Q: What are the target and the starting design, and how do they fit together?

A: The target is a bacterial phenylacetic acid degradation protein: MPIYQIDGLTPVVPEESFVHPTAVLIGDVILGKGVYVGPNASLRGDFGRIVVKDGANIQDNCVMHGFPEQDTVVGEDGHIGHSAILHGCIIRRNALVGMNAVVMDGAVIGENSIVGGIRICESQSRNAS

The starting design is a 63-residue minibinder: QSLSELMVKALVEDFKDSVESFPAESEEALKTFKRQIEKKAGGDPELAAEAIKAIEEALKEAQ

Predicted starting complex, target first:
Amino acid sequence: MPIYQIDGLTPVVPEESFVHPTAVLIGDVILGKGVYVGPNASLRGDFGRIVVKDGANIQDNCVMHGFPEQDTVVGEDGHIGHSAILHGCIIRRNALVGMNAVVMDGAVIGENSIVGGIRICESQSRNAS
Amino acid sequence: QSLSELMVKALVEDFKDSVESFPAESEEALKTFKRQIEKKAGGDPELAAEAIKAIEEALKEAQ
């Protein structure tokens, strides 16, 4: 079972959401409805909360890690490409984050926008939608 | 190519890639992908229909 409790917090996985059996969810992770979490994705809510809203798609080998100062959030219908890394950031509704992108603490990716693959997004820059 | 077309294409390609390695798990995920495709296609039912047909055919071929 790829779902682990820590500090009394167990990942929330609603009906209609799919978590691949090779993925790992730890602690303070909240999935919305209709979410897909692909193979070998690692969503670790042991340092801060991870929120993945309705209809989002987290592709294989993605890493999401919580951050105490800001939840790591993927907005409704957000699409996180293969092997992307999300740490302390907000991905707005219907954004596409390209494969191997790194979205760091404080970064905000605008709704209906695209972050190209192999990018580093920081809190000092914001992608316009 | 619109944002909707790009995101629907990504969903189809992602499903096809996964179904080769994980056909049973992809069968379980099919409903989730269909729902996401319909949402991403917005008001373009032909885009949704073509994408759904593609992932259904990919799953059948992997069986």

All structures and outcomes here are computed, so each statement about binding is a prediction, not a measurement. The binder lies across target loops. Its first helix reaches target H79, L96 and I114, a connecting loop covers target H20 and P39, and its second helix runs from target F18 past Y36 to D77. Each trial mutates the template, the best binder so far.

Q: The first trial makes L3H in helix 1 and K39R in helix 2. What happens?

A: The pair is predicted to boost binding greatly and becomes the template. Histidine keeps leucine's packing against target N112 and I114 and adds a hydrogen bond to the N94 backbone, which leucine's side chain cannot make. Arginine retains the salt bridge to target D77, though not to E76. Either mutation could be responsible.

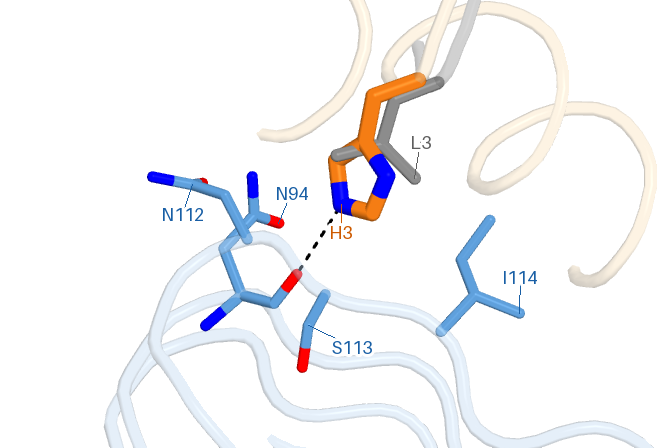
L3H near target N94, N112 and I114, with the old side chain gray, the new one orange and target residues blue. Dashes in these pictures mark polar contacts in a single prediction; a bond that most other predictions lack is treated as absent in the text.

Q: What about M7T and A10Y, both in helix 1?

A: Predicted binding is sharply reduced. Methionine lies against target N94 and L96, while the shorter threonine reaches only L96. Tyrosine gives up alanine's contact with target H79 for L96, perhaps because the ring is too bulky for that spot.

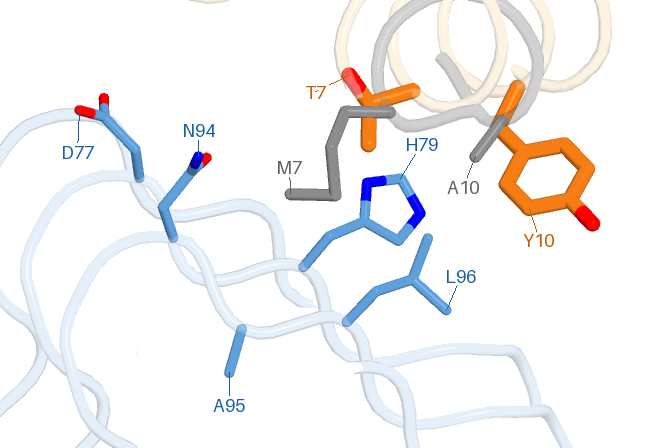
M7T and A10Y near target H79, N94 and L96.

Q: And F22Y in the loop, with R35Y in helix 2?

A: Predicted binding is improved, and both mutations join the template. Y22 rests on target H20 and P39 just as phenylalanine does. R35 only grazes target E16, whereas Y35 settles against K33 and G34. That added surface may explain the gain, though neither mutation is tested alone here.

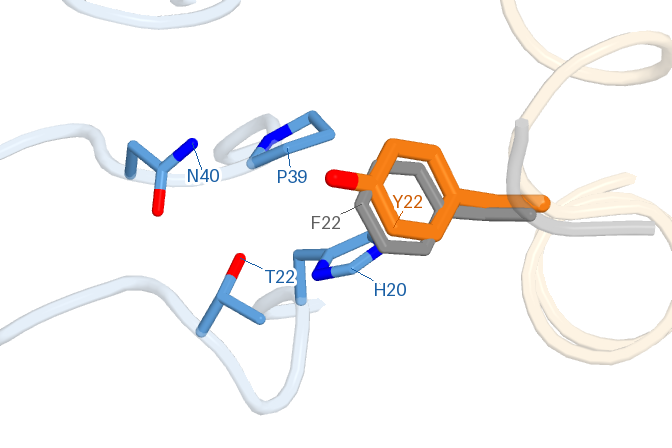
F22Y beside target H20 and P39.

Q: Suppose Y22F reverses the loop mutation, alongside Q36H in helix 2?

A: This variant is predicted to bind more weakly. Position 22 keeps its partners. Binder Q36 hydrogen-bonds to target N57 and the backbone of G34, G55 and A56. Histidine loses the A56 bond, so a rigid ring may fit less well than a flexible amide.

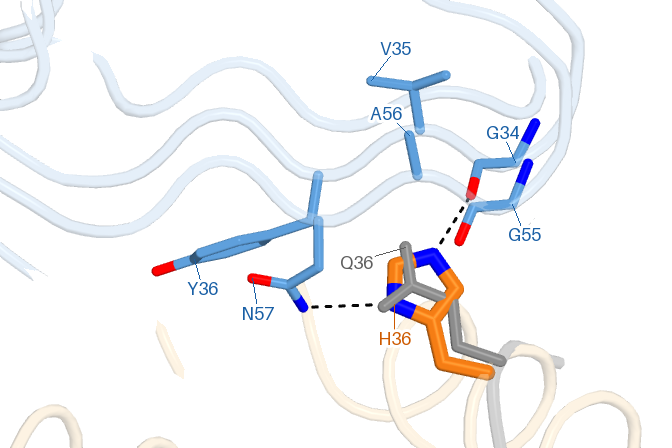
Q36H among target G34, G55, A56 and N57.

Q: How do A10V and F33Y, one in each of those helices, fare?

A: Predicted binding is essentially unchanged, so the template stays. Valine keeps target H79 and adds L96. Tyrosine still lies against target Y36, and its hydroxyl bonds to N57 and Q59. Losses elsewhere, including binder H3's contact with target I114, may offset these additions.

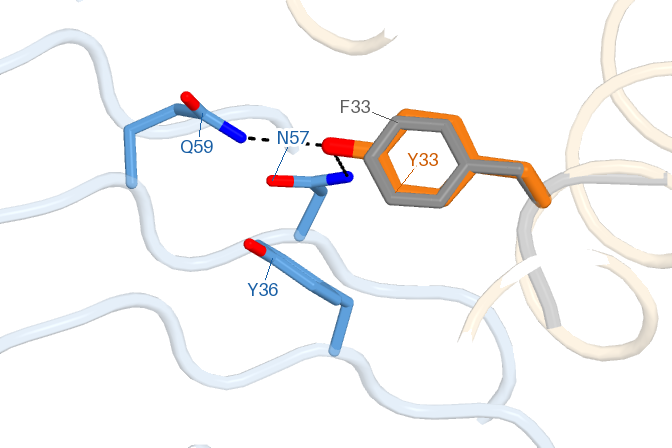
F33Y near target Y36, N57 and Q59.

Q: What follows from D14E in helix 1 with Q36S?

A: They are predicted to diminish binding. The longer glutamate trades hydrogen bonds with target H79 and H82 for ones with N57 and Q59. Serine still bonds to the target backbone at G34 and G55, but seems too short to reach A56 and N57.

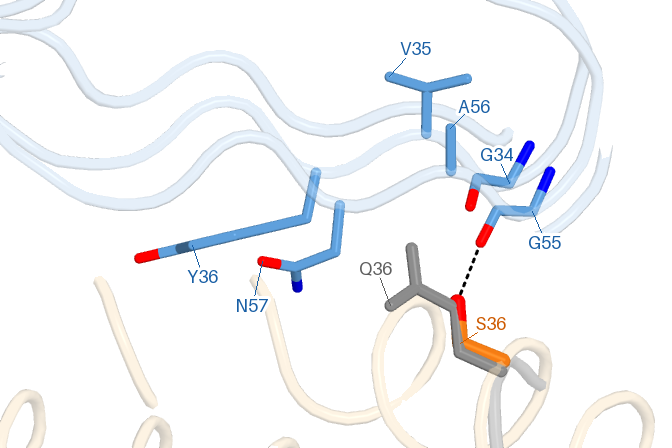
Q36S near target G34, G55, A56 and N57.

Q: And Q36M with R39Q?

A: Predicted binding falls. Methionine occupies the space by target G55 and N57 but makes none of glutamine's hydrogen bonds. Neutral Q39 still touches target D77, but loses the salt bridges that arginine forms with both E76 and D77 in the current template. Both losses plausibly contribute.

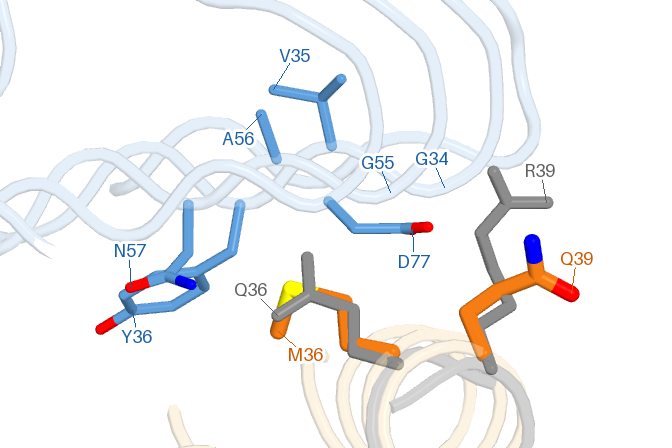
Q36M and R39Q near target G55, N57 and D77.

Q: What does H3L do together with E25L in helix 2?

A: The design is predicted to bind far more weakly. Leucine at position 3 forfeits the bond to the target N94 backbone. L25 touches target H20 and P21 as glutamate does, so the contacts do not reveal what losing that charge costs.

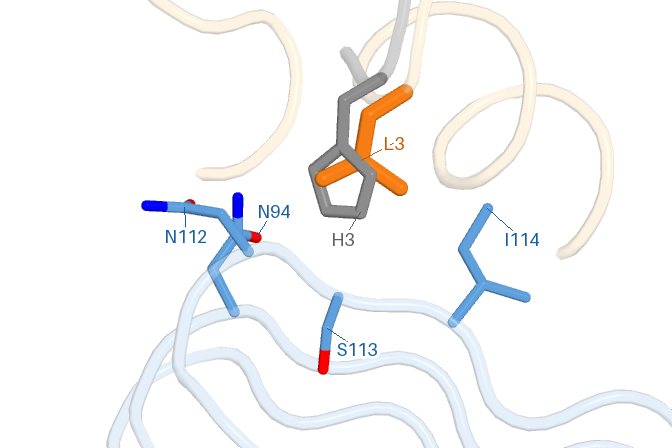
H3L near target N94, N112 and I114.

Q: And H3L with A10V?

A: Predicted binding is reduced. The bond from position 3 to target N94 disappears again, while valine keeps alanine's contact with H79. Since A10V appears tolerated alongside F33Y, the missing histidine is the likelier cause.

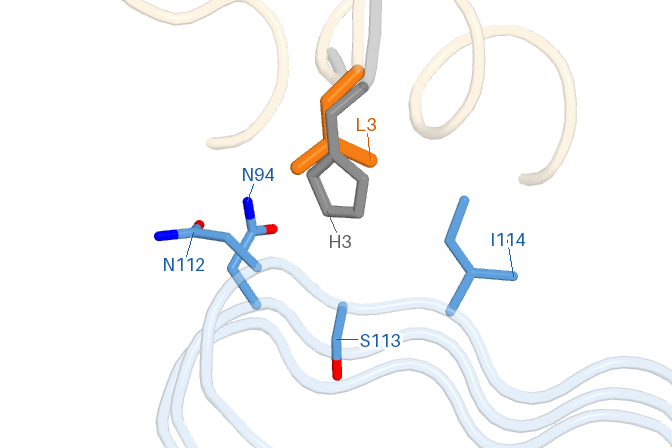
H3L beside target N94 and I114.

Q: How about M7Y with E25N?

A: These mutations are predicted to diminish binding greatly. Tyrosine bonds to the target N94 backbone, but binder H3 loses its own bond there, suggesting competition for the site. Asparagine at position 25 leaves target H20 and P21 for F18.

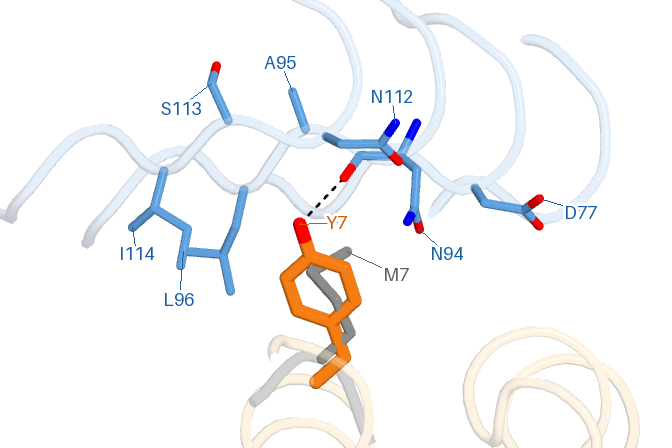
M7Y among target N94, L96 and I114.

Q: What comes of T32Y and Y35D, both in helix 2?

A: Predicted binding drops steeply. T32 fits against target G34 and Y36, and Y35 against K33 and G34, but neither replacement holds a steady contact. Tyrosine may be too large for position 32, and aspartate too small and polar to replace the ring at 35.

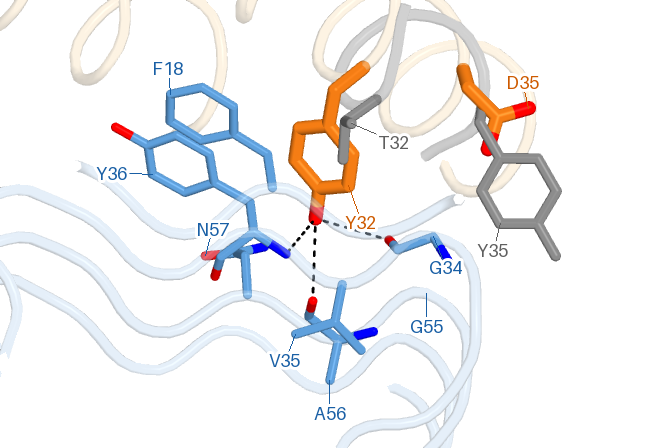
T32Y and Y35D near target G34 and Y36.

Q: And D14Q with F33Q?

A: Predicted binding stays about level, and the template stands. Q14 swaps the bonds to target H79 and H82 for bonds to N57 and Q59, while Q33 keeps phenylalanine's contact with target Y36. Neither the charge at 14 nor the ring at 33 seems essential.

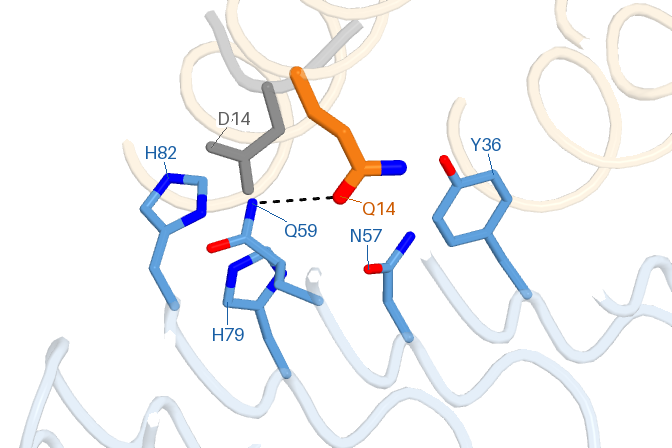
D14Q near target N57, Q59, H79 and H82.

Q: What if D14S is paired with E25K?

A: This version is predicted to bind more weakly. The small serine bonds only to target Q59, letting go of H79 and H82. Lysine reverses the charge at position 25 and shifts from target H20 and P21 to F18. Their effects cannot be separated.

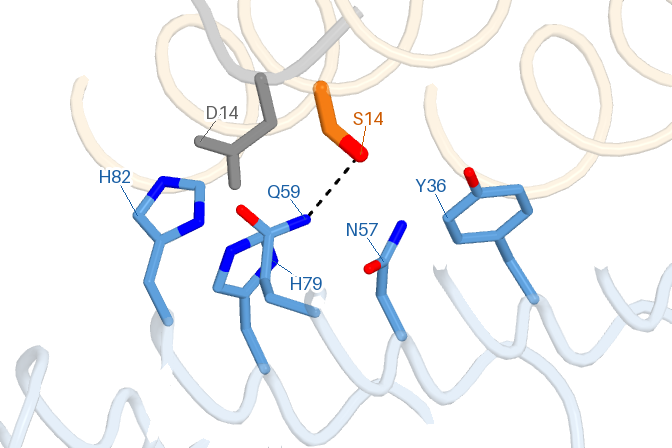
D14S near target Q59, H79 and H82.

Q: How do E28M and F33W in helix 2 compare?

A: Predicted binding holds roughly steady, so neither is kept. Methionine lies against target F18 as glutamate does, and tryptophan against target Y36 as phenylalanine does. The extra hydrophobic surface finds no new partner.

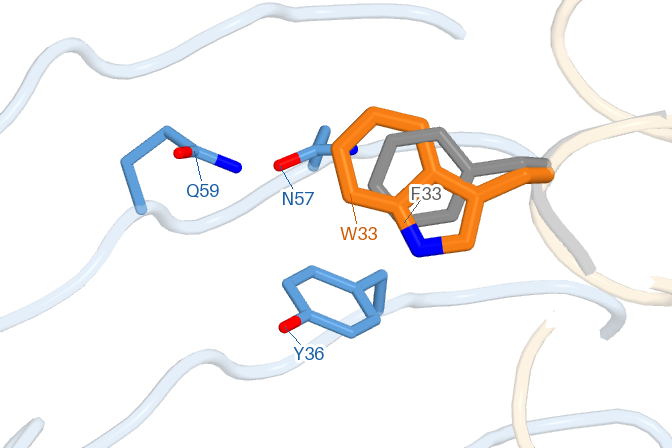
F33W beside target Y36.

Q: And H3L with L59M in helix 3?

A: Predicted binding is reduced. Binder position 59 has no lasting target contact with either side chain, while L3 again lacks the bond to target N94. This is the clearest hint that the histidine matters.

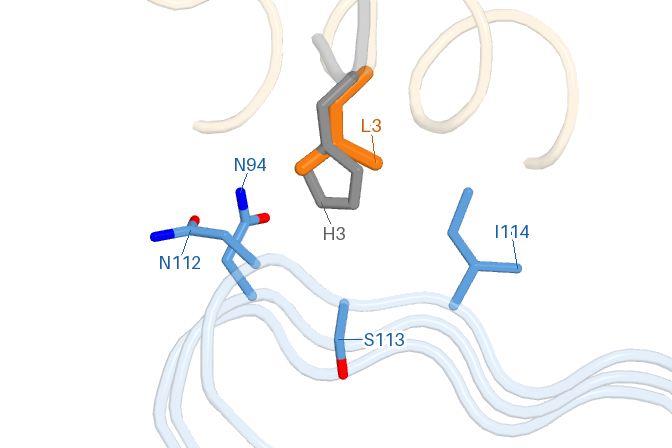
H3L near target N94 and N112.

Q: What about M7Y with E25L?

A: The combination is predicted to bind much more weakly. Tyrosine again bonds to the target N94 backbone while binder H3 loses that bond, and methionine's contact with target A95 goes too. L25 stays on target H20 and P21, leaving its share of the loss uncertain.

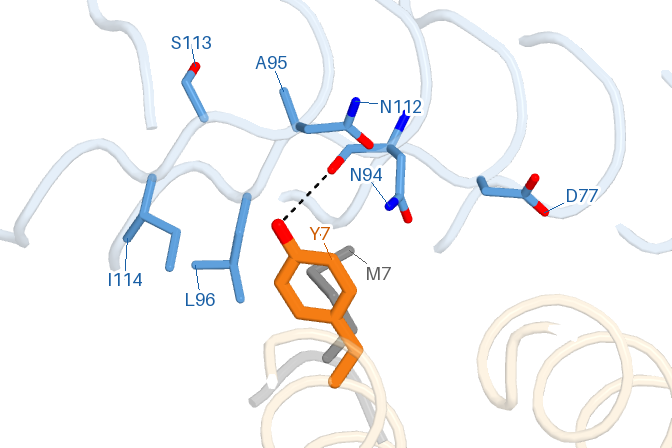
M7Y near target N94, A95 and L96.

Q: Which design is best overall?

A: The template from the third trial, carrying L3H, F22Y, R35Y and K39R, is predicted to bind far more tightly than the start: QSHSELMVKALVEDFKDSVESYPAESEEALKTFKYQIERKAGGDPELAAEAIKAIEEALKEAQ

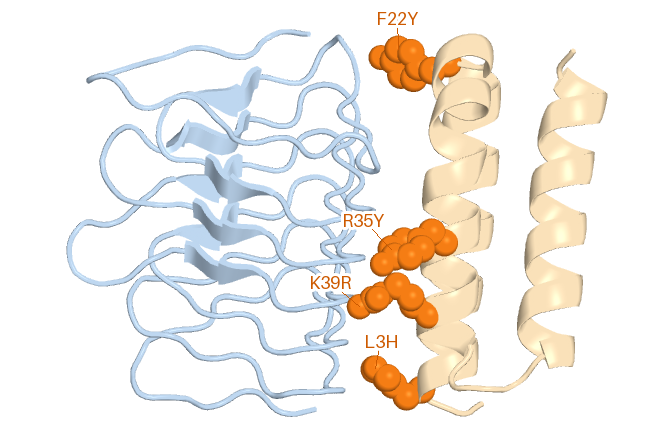
The final complex, with the target pale blue, the binder pale orange and side chains that differ from the start as orange spheres.

Q: What does this target want from a binder?

A: The predictions favor side chains that reach the exposed backbone of its loops: histidine at binder position 3 for target N94, and glutamine at 36 for G34, G55 and A56. They also favor a flexible methionine at 7 against target L96, an aromatic ring at 22 over H20 and P39, tyrosine at 35 over K33 and G34, and a positive charge at 39 facing E76 and D77.

Positions 10 and 32 seem best kept small, and glutamate is best kept at 25, since every design replacing it has weaker predicted binding. Positions 28 and 33 appear tolerant, and 14 appears to accept glutamine. Because mutations come in pairs, these assignments are inferences, but the predictions argue against leucine at 3, tyrosine crowding position 7, and any residue at 36 that gives up glutamine's hydrogen bonds.